# Mutating a minibinder against a sponge TRAF5-like protein

The target is TNF receptor-associated factor 5-like from the sponge Dysidea avara, and the sequence used here may represent a single domain of it.

Target sequence: MEQINTLMVVLHQTAGRTSHTSGAVSTISVAQWWTKLTGFNESKRDQIEWYSGPFCSHDNGYKMCLRVDPDGIVDGVGTHLSAFLYLMKGPHDDELTWPLRGKFEVKLLNQISDCEHRSVTVAYNDLTSDSAAGRVAVGDKSSRGRGHPLFISHKDLCMVTPTCQYLKDDCVFLQVSKLQT

The site consisted mainly of two strand segments of the target, T6 to Q13 and T27 to K36, together with nearby residues such as D59, Q111, D114 and F173. The binder was a 68-residue miniprotein with two helices and two strands.

Starting design: SILEFIEYLRRLIESGKIERRRYRFRLRFRDKDGEEVSYSFQFYAENDQVILRSFLAQLIRIYERHLA

Computed backbone of the complex, before any changes:
């Protein structure tokens, strides 16, 4: 039993006079995941990528992780923070549809208020290669990620205004969510 | 109720008593039209005001969208 730091809470709420109905309208299932990247300056200086812990795209869904490159990769090297989603070998892969299809939001949080966050959409569609969207057969993660080398420029990332600051105390905060289809 | 959970969470955030651990929450309910809705939330950073306030804001938006 090595998963001792996970607390799961399930809340059920039924509207009082609402009749139970099945099959008429699809269940809405949305997953959102927040994470913190620490040691930003050292990672940027040493050009070290960071990986989140694993998360699920939705209940019983795809296992994924987020990669962030503080000093960027590809077209973003030295000018941007880059961000990519990776598929991981997951416990529900036999019951899931492959390749992965859908859209995700990767959001960089404003640490001052719940406004002015920066976000990008990561899409898995017919143009997405099997190496990025296919079921993971070898190793722990897909061989390719999907994302944005130019997620946010270092100029914008380091901006400080009375209402907006993304990088603070050597930390950034990120959220990944599955967008509703 | 989700409103009771929102208020509980608000007080917990203000107190600063949230333990350092990974959190997973699942919120399942029927909306005002009888539709089943399920949200899942995960934290890897412990007791961070930025994450907790973002989570609280999201819960309020979900309530307003589905139940208000």
């Amino acid at each position: 039993m090595e998963q001792i730091n996970t607390l799961m809470v399930v809340l059920h709420q039924t509207a009082g006079r609402t009749s139970h109905t099945s099959g008429a309208v699809s269940t809405i299932s949305v997953a959102q995941w927040w994470t913190k990247l620490t040691g930003f300056n050292e990672s940027k200086r040493d050009q070290i990528e960071w990986y989140s812990g694993p998360f699920c795209s939705h209940d019983n869904g795809y296992k994924m992780c987020l990669r962030v490159d503080p000093d960027g990769i590809v077209d973003g090297v030295g000018t941007h923070l880059s961000a990519f989603l990776y598929l991981m070998k997951g416990p529900h892969d036999d019951e899931l549809t492959w390749p992965l299809r859908g859209k995700f939001e990767v959001k960089l949080l404003n640490q001052i208020s719940d406004c002015e966050h920066r976000s990008v959409t990561v899409a898995y569609n017919d143009l997405t290669s099997d190496s990025a969207a296919g079921r993971v057969a070898v190793g722990d993660k897909s061989s390719r990620g999907r994302g944005h080398p130019l997620f946010i420029s270092h100029k914008d990332l380091c901006m400080v205004t009375p209402t907006c600051q993304y990088l603070k105390d050597d930390c950034v905060f990120l959220q990944v969510s599955k967008l509703q289809t | 109720s989700i409103l009771e959970f929102i208020e509980y969470l608000r007080r917990l955030i203000e107190s600063g008593k949230i333990e350092r651990r990974r959190y997973r929450f699942r919120l399942r309910f029927r909306d005002k039209d009888g539709e089943e809705v399920s949200y899942s939330f995960q934290f890897y950073a412990e007791n961070d005001q930025v994450i907790l306030r973002s989570f609280l804001a999201q819960l309020i938006r979900i309530y307003e969208r589905h139940l208000a």

Each binder strand paired with one of the target segments through backbone hydrogen bonds, while the second helix lay against target W34 and F173. All structures and mutational effects described here came from computation, with no experimental measurement. Every trial mutated the current lead, the best binder so far, and was compared with it.

## Trial 1: I2Q, F55A and R65W

With I2Q, F55A and R65W, the binder was predicted to bind more weakly than the starting design. I2 in the first helix had touched target Q13, and F55 in the second had rested on target W34, while R65 had no regular partner. The variant could not be placed reliably, so its contacts are unknown. Removing a ring from beside tryptophan may have been costly, but F55A was not tested alone.

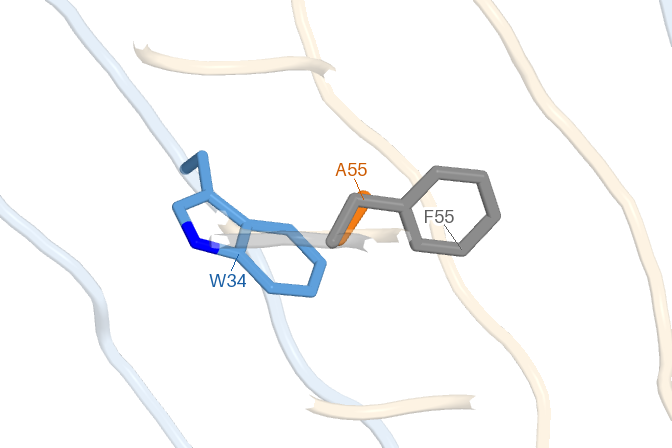
F55A near target W34, with the variant overlaid on the earlier pose, the old side chain gray, the new one orange and the target blue. Throughout, dashed lines are the polar contacts of just the one model drawn; the description keeps to bonds found in a majority of the models.

## Trial 2: F41H and Q58R

F41H and Q58R together also weakened predicted binding. F41 in the second strand and Q58 in the second helix had both packed against target Q32 and W34, with Q58 hydrogen bonding to Q32. Again the modelled position was uncertain. A more polar ring and a long, charged side chain may have been poor matches for this uncharged patch.

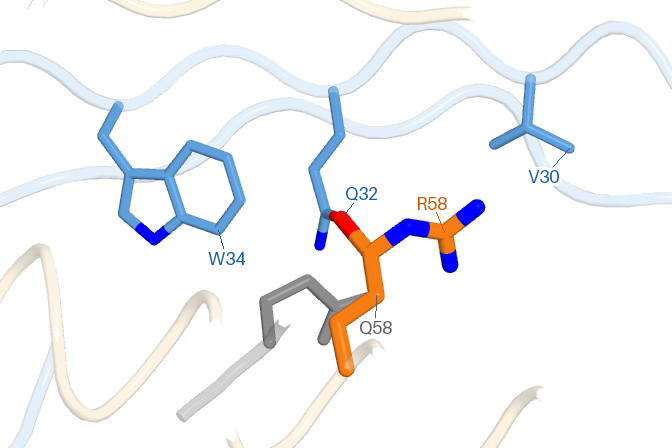
Q58R with target V30, Q32 and W34.

## Trial 3: F25Y, R30E and A57M

Predicted binding was about the same after F25Y, R30E and A57M. In the first strand, Y25 still sat on target V9, and E30 kept the backbone hydrogen bond to target Q13, an interaction that needs no particular side chain. M57 in the second helix reached target D114 more fully than alanine had. This and a few new hydrogen bonds elsewhere brought no net benefit, and the starting design remained the current lead.

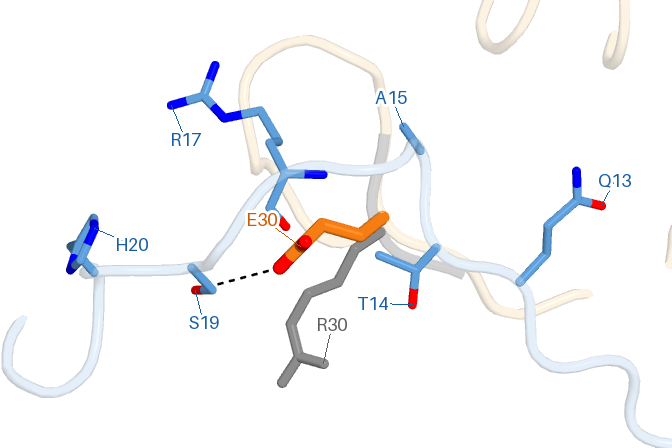
R30E with target Q13, T14, A15, R17, S19 and H20.

## Trial 4: D33E

The single mutation D33E left predicted binding essentially unchanged. Neither residue at this binder loop position made lasting contact with the target, so lengthening the side chain while keeping its charge probably had little to act on. It was not retained.

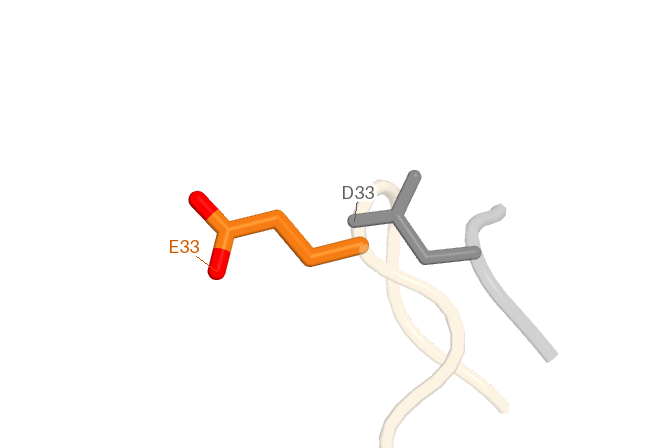
D33E, with no target residue close enough to be drawn.

## Trial 5: I51V

The I51V variant was predicted to bind about as tightly as the current lead. Valine, one carbon smaller, packed from the second helix against the same target rings, W34 and F173. Either branched hydrophobic residue apparently served here, and isoleucine stayed.

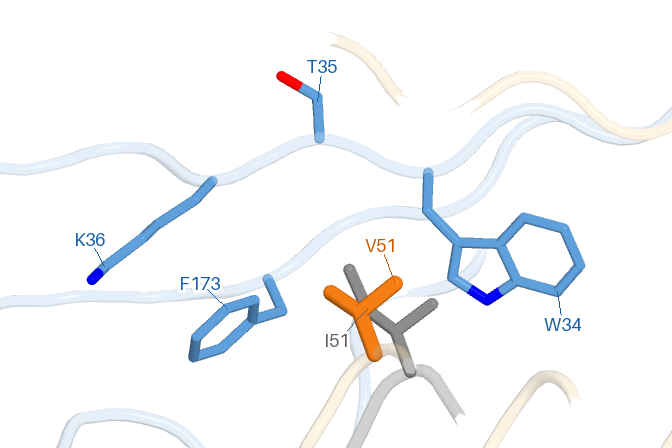
I51V with target W34, T35, K36 and F173.

## Trial 6: D31S

D31S was predicted to bind more tightly and became the current lead. At the end of the first strand, D31 had only grazed target A15, and serine made no consistent contact. Nearby, binder E35 gained a hydrogen bond to target S26. Removing a negative charge may have let this region settle differently, although the contacts at position 31 do not explain the gain.

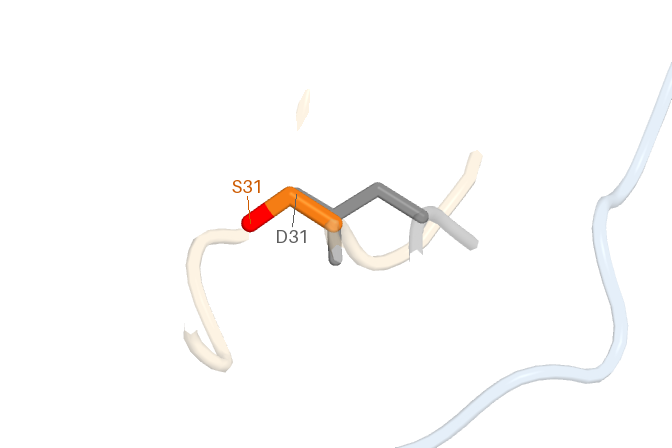
D31S, with no target residue within drawing range.

## Trial 7: Y39R and D48N

Combining Y39R with D48N gave weaker predicted binding, and both were discarded. R39 in the second strand still touched target V30. In the following loop, N48 kept its contact with target F173 but, being neutral, lost the salt bridge to target K36. The second strand also lost contacts with target S26 and I28, so the missing charge pair was only one possible cause.

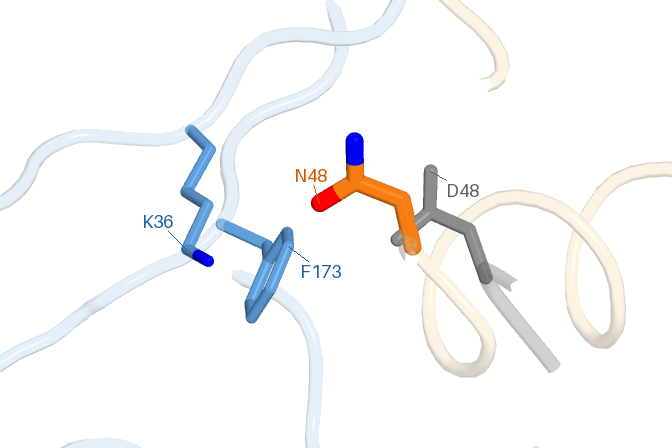
D48N with target K36 and F173.

## Trial 8: I2A, R21E and D33S

The variant carrying I2A, R21E and D33S was predicted to bind more weakly. I2 had been just brushing target Q13, whereas A2 lay against target M8. E21 in the first strand lost arginine's light contact with target L7, and S33 remained without a partner. The whole binder shifted on the target, making the loss hard to assign to any one mutation.

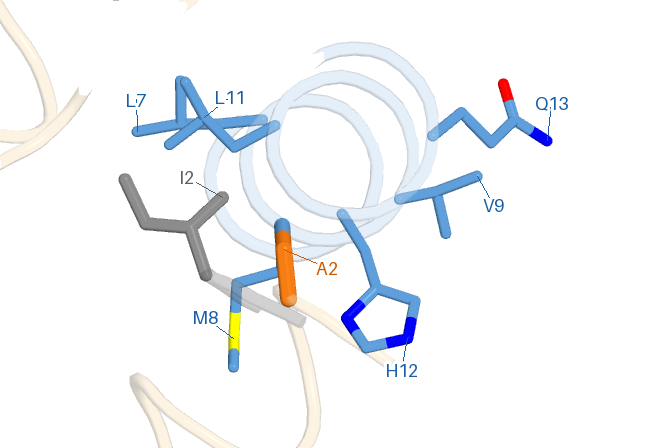
I2A with target L7, M8, V9, L11, H12 and Q13.

## Trial 9: F5I, R22I and E46F

Predicted binding weakened with F5I, R22I and E46F. Some contacts looked favorable: I5 in the first helix packed against target V9 and L11, and F46 removed a loop charge that had sat near the like-charged target E2. However, R22 in the first strand had touched target I4 and hydrogen bonded to the backbone of target P54, while I22 scarcely reached P54. Binder S38 also lost its hydrogen bond to target D59. These losses may have outweighed the added packing.

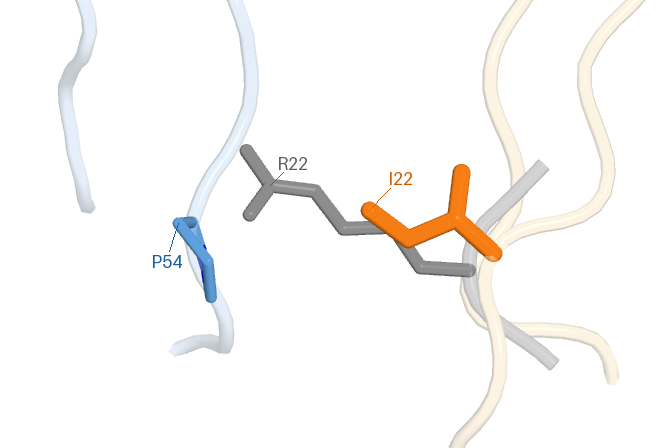
R22I near target P54, with the old binder overlaid on the new pose.

## Trial 10: Y23K, R30F and F41W

Y23K, R30F and F41W likewise produced a binder predicted to bind more weakly. K23 gained backbone pairing with target N5, and W41 added a hydrogen bond to target Q32 while still packing on Q32 and W34. F30 gave up arginine's contact with target T18 and only skimmed target Q13 to A15. Contacts with target A31, D59 and L109 disappeared elsewhere, suggesting that local gains came at the expense of the wider fit.

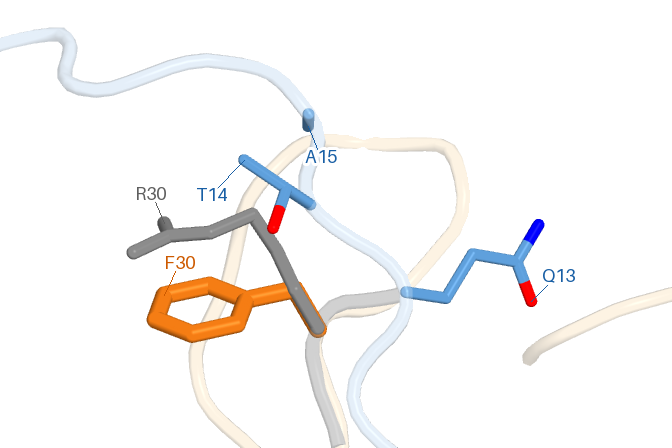
R30F near target Q13, T14 and A15, with the old binder overlaid on the new pose.

## Trial 11: E36D and F55M

Although conservative, E36D and F55M together reduced predicted affinity. D36 kept the second strand's backbone hydrogen bonds to target S26 and I28, and M55 still touched target W34, so the contacts offer no clear explanation. Flexible methionine may have covered tryptophan less well than a flat ring, which would agree with the earlier F55A variant.

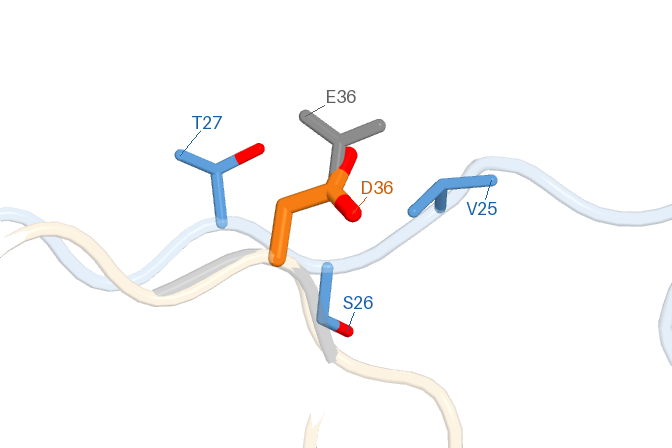
E36D near target V25, S26 and T27, with the old binder overlaid on the new pose.

## Trial 12: R22D and H66Y

With R22D and H66Y, the binder was predicted to bind much more tightly, and both mutations entered the current lead. D22 gave up the hydrogen bond to target P54 but packed against target I4 and T6 and paired with the backbone of target N5 and L7. Binder R24 also paired with target L7. This restored strand bonds that the starting design had made with arginine at 22, so they did not require aspartate.

Near the end of the second helix, Y66 packed against target I28, which histidine had hardly reached. Fuller strand pairing and a larger ring on a hydrophobic side chain could both have helped, but their contributions were not separated.

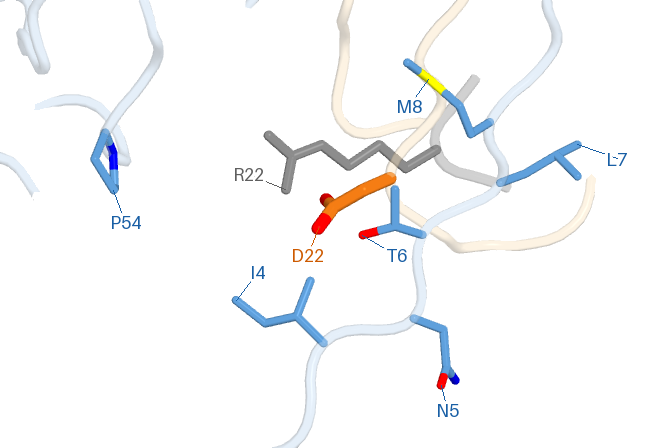
R22D with target I4, N5, T6, L7, M8 and P54.

## Trial 13: L12I, F25V and V50I

L12I, F25V and V50I tightened predicted binding further and were all carried forward. Position 12 in the first helix stayed clear of the target. V25, a residue well suited to strands, kept the contact with target V9, which binder F5 now also reached, perhaps because the smaller side chain left room. I50 in the second helix retained target Q111 and F173 but lost L109, while binder E46 gained a salt bridge to target K36. The benefit may have come from this general repacking.

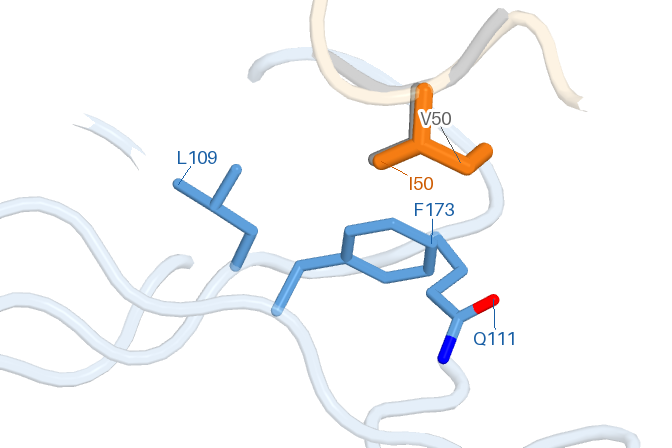
V50I with target L109, Q111 and F173.

## Trial 14: R24E, E36K and A57G

The combination of R24E, E36K and A57G was predicted to bind far more weakly. E24 preserved the backbone pairing with target L7 and V9. K36 in the binder still paired with target I28, but lost both the bond to target S26 and the packing on target V25. G57 largely withdrew from target D114, and the salt bridge from binder E46 to target K36 vanished. Two charge reversals and a glycine, which tends to destabilize helices, were all plausible contributors.

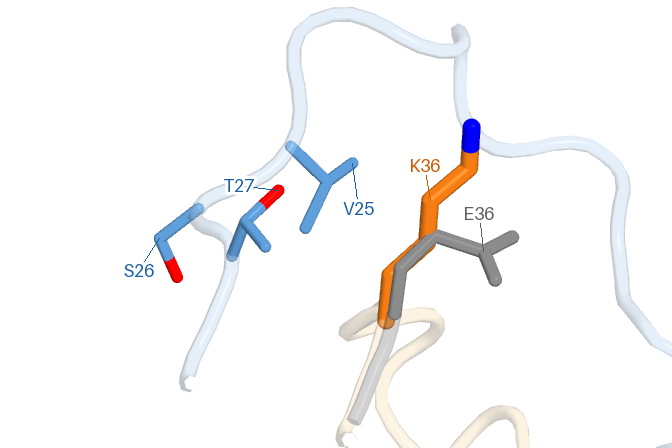
E36K with target V25, S26 and T27.

## Trial 15: R21Y, R28K and Y66W

A large drop in predicted affinity followed R21Y, R28K and Y66W. Y21 left target L7 and merely grazed target Q3. K28 kept its charge and its backbone pairing with target L11, but lost the pairing with target Q13 and the packing on target H12. W66 still touched target I28. Since the first helix also lost contacts with target L11 and Q13, loosening along this target strand may have been responsible.

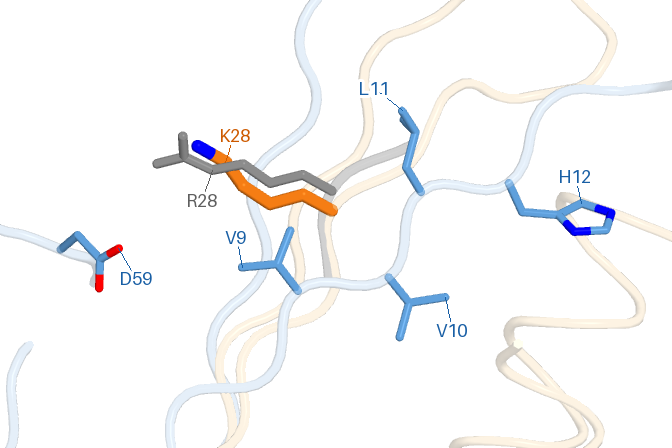
R28K with target V9, V10, L11, H12 and D59.

## Trial 16: E36I, I51F and Y66H

After E36I, I51F and Y66H, predicted binding was much weaker. I36 kept glutamate's contacts. F51 added target K36 to its neighbors W34, T35 and F173, but binder Q58 lost its hydrogen bond to target Q32, possibly because the bulkier ring nudged the helix. H66 again fell almost out of reach of target I28, consistent with a benefit from tyrosine, though the reversal was not tested alone.

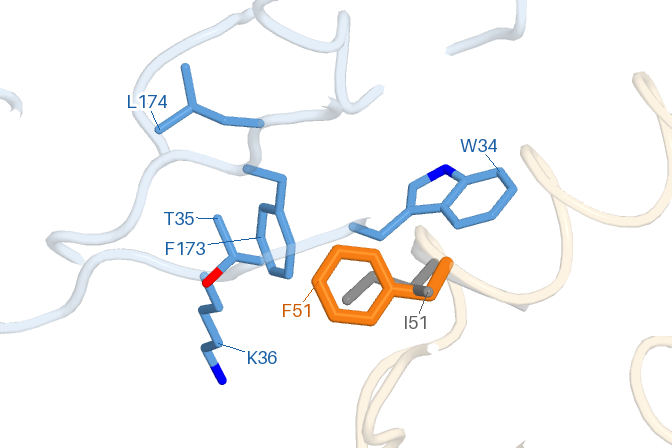
I51F with target W34, T35, K36, F173 and L174.

## The best design

The lead from trial 13 was the best overall. It carried L12I, R22D, F25V, D31S, V50I and H66Y, had a confidently modelled interface, and was predicted to bind much more tightly than the starting design.

Final design: SILEFIEYLRRIIESGKIERRDYRVRLRFRSKDGEEVSYSFQFYAENDQIILRSFLAQLIRIYERYLA

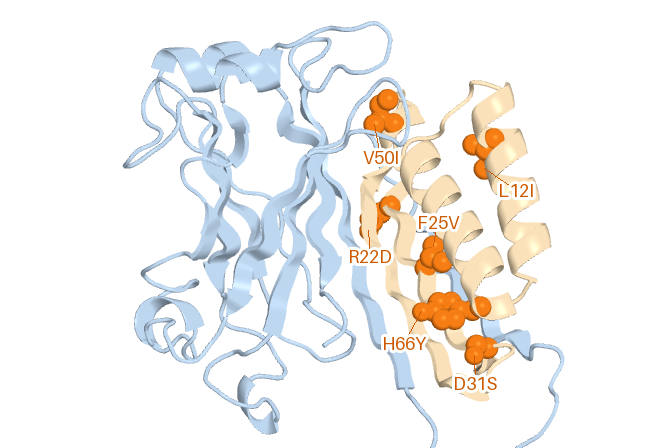
The final complex, with the target pale blue, the binder pale orange and side chains that differ from the start as orange spheres.

## What this target wants from a binder

The predictions favored full backbone pairing on two fronts: binder positions 22 to 28 along target N5 to Q13, and 36 to 42 along target S26 to W34. The preferred strands had aspartate at 22, valine at 25, arginine at 28 and glutamate at 36, with serine at the edge position 31.

Around target W34 and F173, the models favored phenylalanine at binder positions 41 and 55, branched aliphatic residues at 50 and 51, and Q58 to hydrogen bond with target Q32. Tyrosine at 66 suited target I28. Complementary charges bordered these patches, with binder E46 and D48 facing target K36, R26 facing target D59, and R61 facing target D114.

The predictions argued against shortening the strand pairing, neutralizing D48, enlarging residue 51 to a ring, or replacing E36, F41, F55 or Y66. These cautions are provisional, because each rested on variants with several mutations. Added contacts at one position often failed to improve predicted binding, so the fit of the whole interface was the better guide.